# Designing a minibinder against Protein ninG

The target is Protein ninG.

Target sequence: MIEAKAIQKYKTKTRGKLVEQAQKLVNSYVRQRDAINERGDFICISCGKYKPNHQCNAGHYFSRGGYPSVRFDLDNIHSQCIQCNLHQHGNLIPYRENLIKKIGEKRFEQLEQLSKMSIKHDRIMLIELIERMKQQLKKIEK

Starting binder: MKTKELVERALELKRKFVKTRDMKYKSQGFDVLMELKKQGKITKKEVAFAALQMDEGDPLFRGFLEEVAKR

Structure prediction before any mutation:
């Protein structure tokens, strides 16, 4: 059961604002998870090249808008350079290949199955996700 | 497997995943949820809900599965 104090903390936020906050936290967690040094440099999931932190986006394999069930799934989001994410429209063919190498075929198949399911994230689910991501971000920073 | 046994297995897998962060337990947990769906005990939407709760969010995951065991 999520605590009443946590629900009260978010009482003035719309569902849309909660979605935005949750995505920002998940994206921040992904960028920190995939960083290879303290500067935040990373290896792009799509092109495989070393990139400096300022080029880092949290790129979705299954898009946020098309696949709401996995929009916050940590197996669906990996550090991706601006060139691949924005200018190559996600660069999804090499993304898929490298994603399978990174998480394995079983987890990729499960992600794909989940991507085809319908879900609506209600306020309680979003508040819990926000609180969980804040906690996980604190663990990484220490 | 009976519904209660599947529910107990999913709860055990969640505990192991939280304790170890070994992704094999999360993967096995998803398989149990899909088996419950195959047996008609939970819906596709409920699989998605429970899968989202596998990481942390203990009260929502446990509460849901305890209700499923009563169906």
């Amino acid at each position: 059961m999520i605590e009443a104090k946590a629900i009260q903390k978010y009482k003035t936020k719309t569902r849309g604002k909660l979605v935005e906050q949750a995505q920002k936290l998940v994206n921040s967690y992904v960028r920190q998870r995939d960083a290879i040094n303290e500067r935040g440099d990373f290896i792009c999931i799509s092109c495989g090249k070393y990139k400096p932190n300022h080029q880092c986006n949290a790129g979705h394999y299954f898009s946020r808008g098309g696949y709401p069930s996995v929009r916050f799934d940590l197996d669906n989001i990996h550090s991706q350079c601006i060139q691949c994410n924005l200018h190559q429209h996600g660069n999804l063919i090499p993304y898929r290949e490298n994603l399978i190498k990174k998480i394995g075929e079983k987890r990729f198949e499960q992600l794909e199955q989940l991507s085809k399911m319908s879900i609506k994230h209600d306020r309680i689910m979003l508040i819990e996700l926000i609180e969980r991501m804040k906690q996980q971000l604190k663990k990484i920073e220490k | 497997m009976k519904t209660k046994e599947l529910v107990e297995r999913a709860l055990e897998l969640k505990r192991k995943f939280v304790k170890t962060r070994d992704m094999k337990y999360k993967s096995q947990g998803f398989d149990v949820l899909m088996e419950l769906k195959k047996q008609g005990k939970i819906t596709k939407k409920e699989v998605a809900f429970a899968a989202l709760q596998m990481d942390e969010g203990d009260p929502l995951f446990r509460g849901f599965l305890e209700e499923v065991a009563k169906r």

Every structure and every effect on binding described here comes from computation, not experiment.

## E56->Q

Which label fits E56->Q: beneficial, detrimental or neutral?

Prediction: Beneficial, by a wide margin. On binder helix 3, E56 only grazes target E128 and R132, whereas Q56 rests against E128. Glutamine keeps the length but drops the charge, which probably relieves repulsion from that acidic neighbour. This mutant becomes the parent sequence, on which further changes are made.

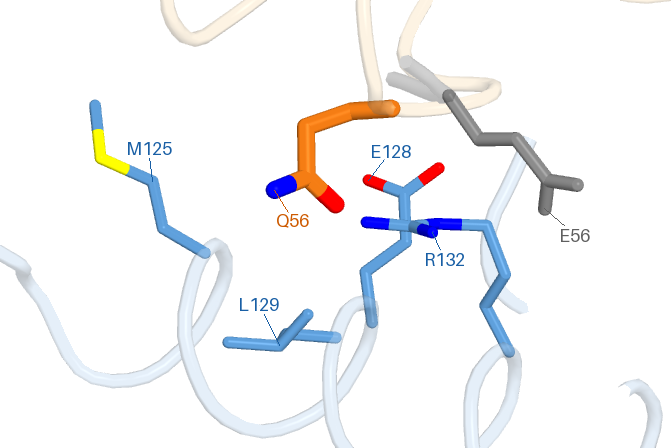
E56->Q near target M125, E128, L129 and R132, with the old side chain gray, the new one orange and target residues blue. In every panel, a dashed line is a polar contact in that particular model; the text goes by what most predictions agree on, which may be fewer bonds.

## L52->E

Can anyone tell me whether L52->E gains or loses affinity relative to the parent sequence?

Prediction: It is expected to lose a great deal. L52, on binder helix 3, lies against target I119 and M125, while the mutant cannot be placed on the target with confidence. A carboxylate probably suits this hydrophobic patch poorly. L52 stays.

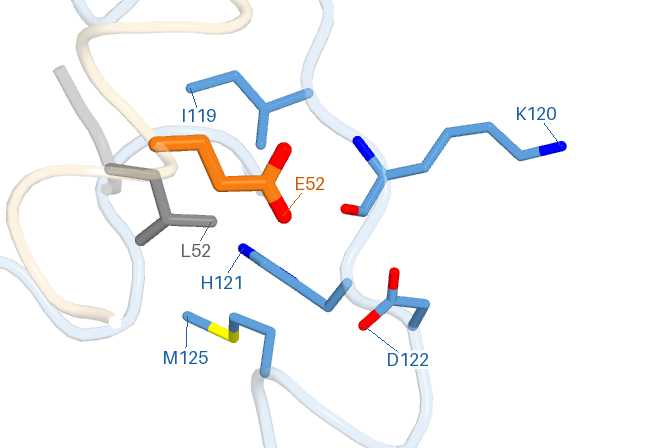
L52->E beside target I119, H121, D122 and M125.

## S27->N + D58->Y

Would we expect S27->N + D58->Y to bind less well than the parent sequence?

Prediction: Yes, much weaker binding is expected. S27, on binder helix 2, hydrogen-bonds to target Q110 through both backbone and side chain, while the binder's loop residue D58 hardly reaches target E128. The mutant has no reliable bound structure, and this pairing cannot tell us which change is responsible. Neither is kept.

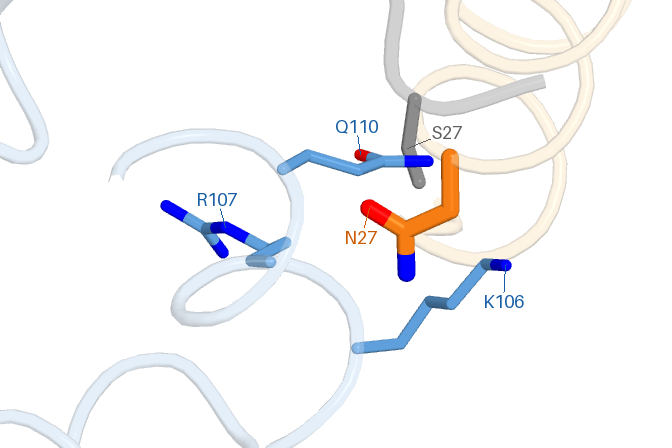
S27->N beside target K106, R107 and Q110.

## D55->Q

Is D55->Q beneficial, detrimental or neutral?

Prediction: Strongly beneficial. D55, on binder helix 3, makes a backbone hydrogen bond to target R132. Q55 instead hydrogen-bonds to the backbone of target F72 and L74 and nestles against D73 and L74. A longer, neutral side chain that can donate hydrogen bonds seems well suited to this acidic loop.

Nearby, binder Q56 moves from target E128 to L129, binder L60 meets target I124 and E128, and binder G57 loses its backbone bond to E128. This mutant is the new parent sequence.

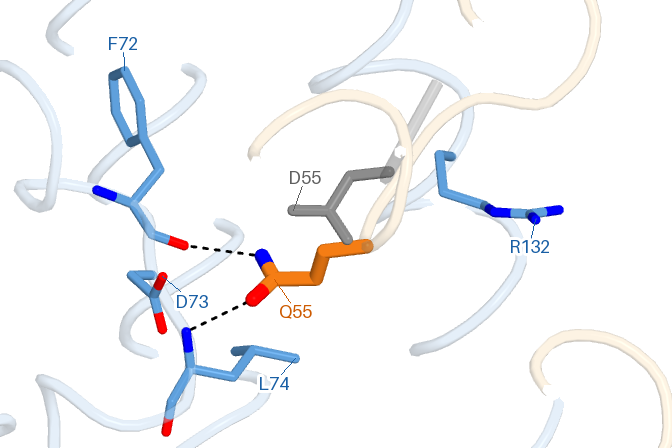
D55->Q with target F72, D73, L74 and R132.

## R21->T

Does R21->T gain or lose affinity against the parent sequence?

Prediction: Computed affinity falls sharply. R21, in a binder loop, sits near the like charge of target R132, whereas T21 touches target Y29 and hydrogen-bonds to Q136. That looks attractive locally, but the whole binder shifts. Its M23 leaves target R107 for L74 and D75, and its M34 and K44 both lose target M117. Those losses may outweigh the local gain. R21 stays.

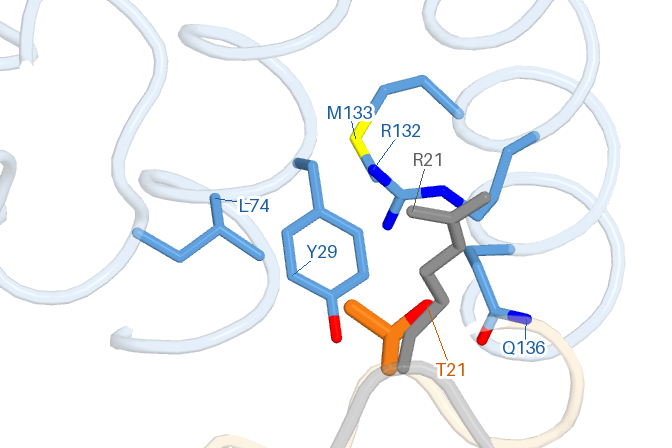
R21->T among target Y29, L74, R132 and Q136, with the old binder overlaid on the new pose.

## D58->E

Should we anticipate weaker binding from D58->E than from the parent sequence?

Prediction: No, comparable binding is expected. In the binder loop, D58 skims target E128, and E58 only skims E128 and R132. The charge is unchanged and the extra length finds no firm contact, which may explain the indifference. The change is not adopted.

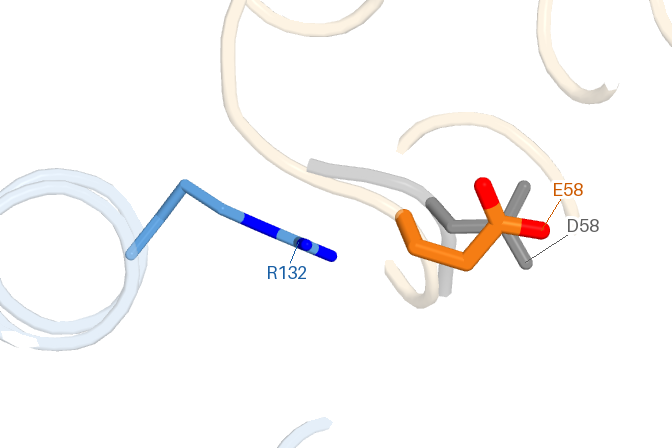
D58->E near target R132.

## S27->D

How would you label S27->D: beneficial, detrimental or neutral?

Prediction: Severely detrimental. Binder S27 fits against target R107 and hydrogen-bonds to Q110, and with aspartate no dependable binding arrangement emerges. The target's K106 and R107 might seem to invite an acid, but the site appears to prefer serine's small size and bonding geometry. That would also fit the earlier mutant containing S27->N. S27 stays.

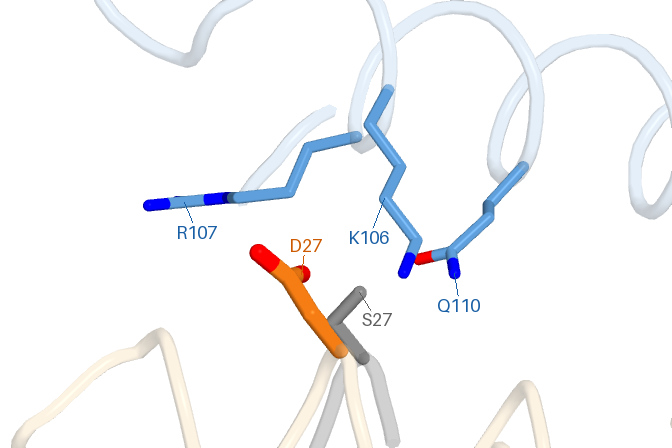
S27->D facing target K106, R107 and Q110.

## V47->Y

Who can say whether V47->Y gains or loses affinity relative to the parent sequence?

Prediction: A large loss is expected. V47, on binder helix 3, presses against target M117, while Y47 merely brushes Q113. The binder shifts, and although its M23 and L52 find new partners, its M34 and K44 lose target M117 and its A48 loses target I119. The ring is probably too bulky for this spot. V47 stays.

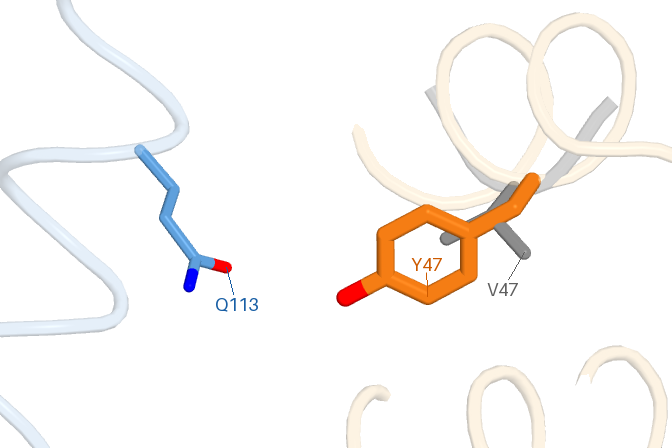
V47->Y near target Q113, with the old binder overlaid on the new pose.

## K44->I + L60->D

Would K44->I + L60->D be expected to bind less well than the parent sequence?

Prediction: Yes, modelled binding is far weaker. On binder helix 3, I44 contacts target M117 just as K44 does. On helix 4, L60 lies against target I124 and E128, but D60 holds no lasting contact. Elsewhere, binder F30 gains target M117 and binder A51 loses target L114. Replacing a hydrophobic group with an acid beside E128 is a plausible cause, though neither change is tested alone. Both are set aside.

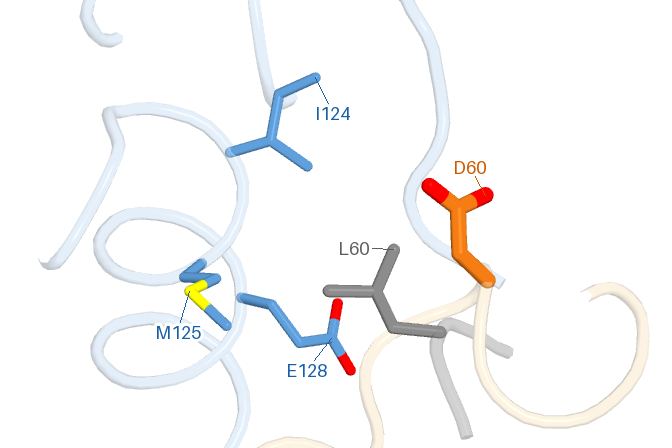
L60->D beside target I124, M125 and E128.

## D58->S + P59->L

Beneficial, detrimental or neutral: which describes D58->S + P59->L?

Prediction: Beneficial. In the binder loop, S58 settles against target E128, which D58 scarcely reaches. Binder P59 touches target M1 and E128, whereas L59 keeps to E128 and adds a backbone hydrogen bond with it. Binder K45 also gains target I119, while binder Q56 loses a backbone bond to target R132.

Removing a negative charge may help, as may replacing proline with a residue that has a backbone NH, but the credit cannot be divided. Both changes enter the parent sequence.

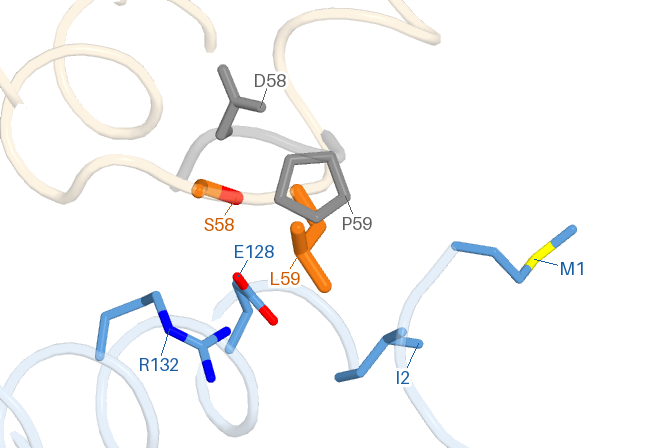
D58->S + P59->L with target M1, I2, E128 and R132.

## F30->Y

Could you tell me whether F30->Y gains or loses affinity against the parent sequence?

Prediction: Neither gain nor loss is expected. On binder helix 2, either ring lies across target Q110, Q113 and L114. Tyrosine adds a hydrogen bond to Q113, and binder L59 picks up target M1. The new bond may only repay the cost of taking the hydroxyl out of water. F30 stays.

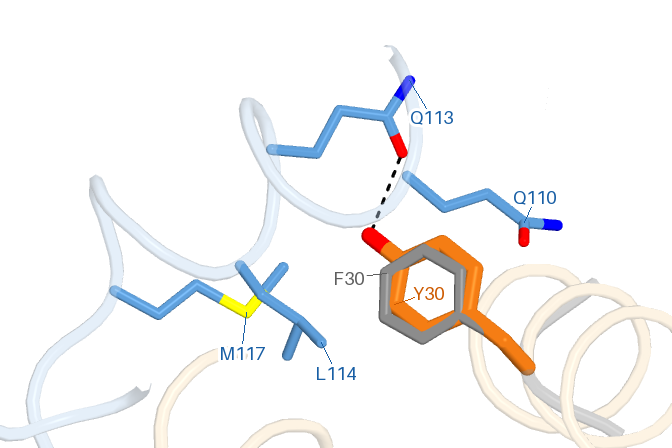
F30->Y against target Q110, Q113, L114 and M117.

## D31->E

Do we expect D31->E to bind less well than the parent sequence?

Prediction: No, computed binding is about the same. D31, on binder helix 2, forms a salt bridge with target K106 and a hydrogen bond with Q110. E31 gives up the hydrogen bond but keeps the bridge and leans against K106, so either acid seems to serve. The parent sequence keeps D31.

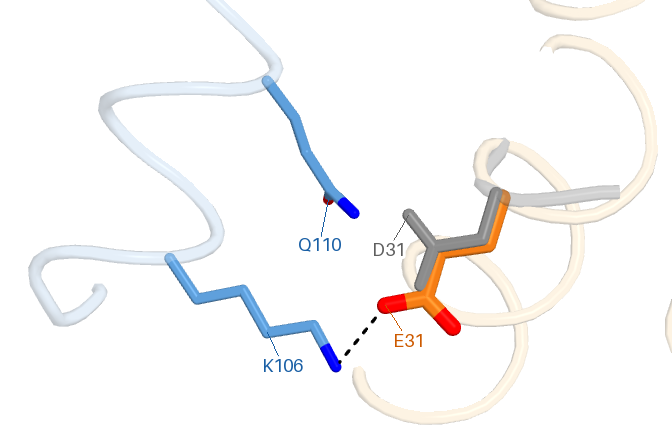
D31->E with target K106 and Q110.

## K45->Q

Would you call K45->Q beneficial, detrimental or neutral?

Prediction: Neutral. K45, on binder helix 3, rests on target I119, while Q45 only grazes S118, I119 and K120. Binder L52 loses target M125, and binder L59 gains target M1. The lysine's charge and contact appear to add little overall. The change is not carried forward.

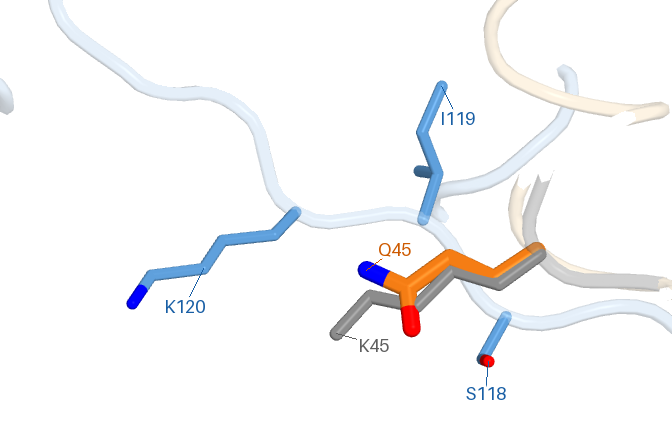
K45->Q near target S118, I119 and K120.

## R21->G + D31->E

Is affinity gained or lost with R21->G + D31->E, compared with the parent sequence?

Prediction: Modelled affinity drops steeply. Binder R21 lightly touches target Y29, L74 and Q136, and G21 only brushes R132. Binder E31 again keeps the salt bridge to target K106. The binder's L52 and Q55 gain contacts, but its K26 loses a salt bridge to target D75, and its K45 and A51 lose target I119 and L114, respectively.

Since D31->E alone is neutral, suspicion falls on R21->G. The faint contacts of R21 do not explain this, although a role in shaping the binder loop would fit both the glycine and threonine results. Neither change is kept.

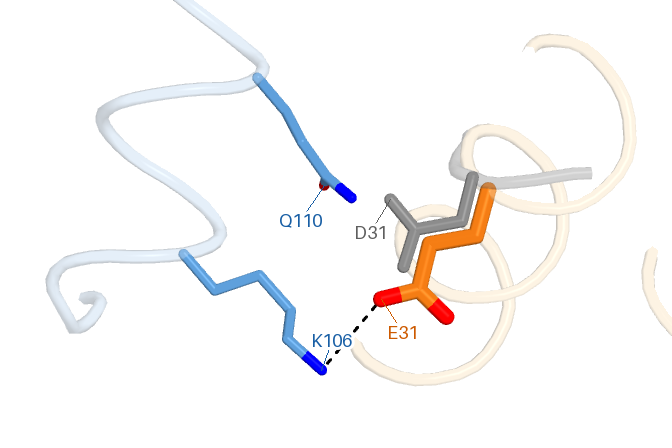
The D31->E change of this mutant, beside target K106 and Q110.

## L52->K + Q56->M

Should L52->K + Q56->M bind less well than the parent sequence?

Prediction: Yes, far weaker binding is expected. Binder L52 sits against target F72 and M125, whereas K52 turns to I119 and H121. Binder M56 keeps the contact Q56 has with target L129 and adds a backbone hydrogen bond to R132. Meanwhile, binder M34, K45 and S58 lose target M117, I119 and E128, respectively. Together with L52->E, this suggests that position 52 tolerates charge poorly, though Q56->M may contribute. The parent sequence stands.

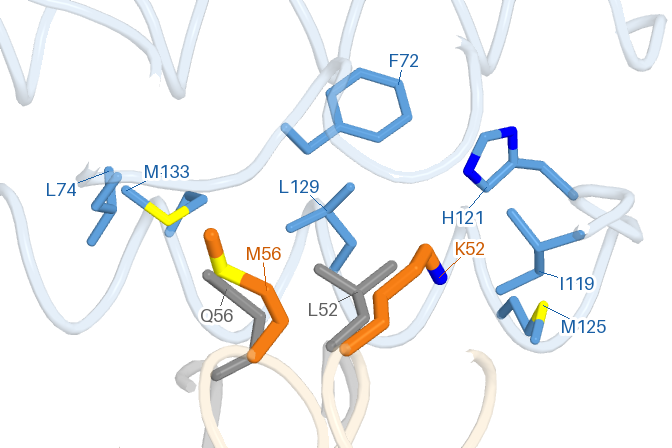
L52->K + Q56->M among target F72, I119, H121, M125 and L129.

## A48->Y

Which label would you give A48->Y: beneficial, detrimental or neutral?

Prediction: Strongly detrimental. A48, on binder helix 3, tucks against target I119, but Y48 lies on Q113 instead. Binder K26 loses its salt bridge to target D75, and binder K45 and A51 part from target I119 and L114. As at position 47, a large ring probably keeps the helix from seating closely. A48 stays.

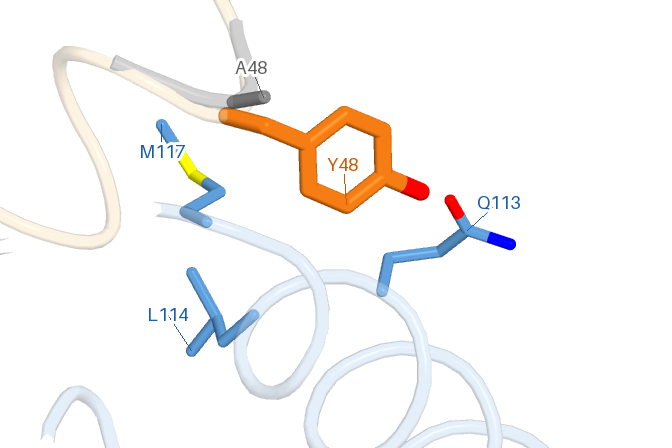
A48->Y near target Q113, L114 and M117, with the old binder overlaid on the new pose.

## What does this target want from a binder?

The best design overall carries D55->Q + E56->Q + D58->S + P59->L and is predicted, with a confidently modelled interface, to bind far better than the starting binder.

Final sequence: MKTKELVERALELKRKFVKTRDMKYKSQGFDVLMELKKQGKITKKEVAFAALQMQQGSLLFRGFLEEVAKR

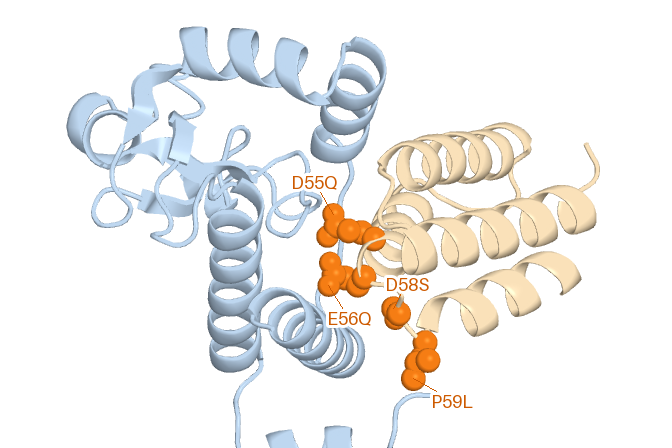
The final complex, with the target pale blue, the binder pale orange and the side chains that differ from the start as orange spheres.

On binder helix 2, the predictions favor a small serine at 27 bonding to target Q110, an aromatic ring at 30 over target Q113 and L114, and either acid at 31 for target K106.

On helix 3, they favor compact hydrophobic side chains at 47 and 48 against target M117 and I119, and leucine at 52 against target F72 and M125. Glutamine is preferred to the starting acids at 55, where it reaches the target's loop backbone, and at 56. Beyond that helix, they favor an uncharged stretch around target E128, with binder S58 and L59 supported as a pair and L60 covering target I124 and M125.

The predictions argue against aspartate at binder position 27, tyrosine at 47 or 48, charge at 52, threonine or glycine in place of R21, and probably an acid at 60. They favor keeping the whole interface seated over gaining a local contact at its expense.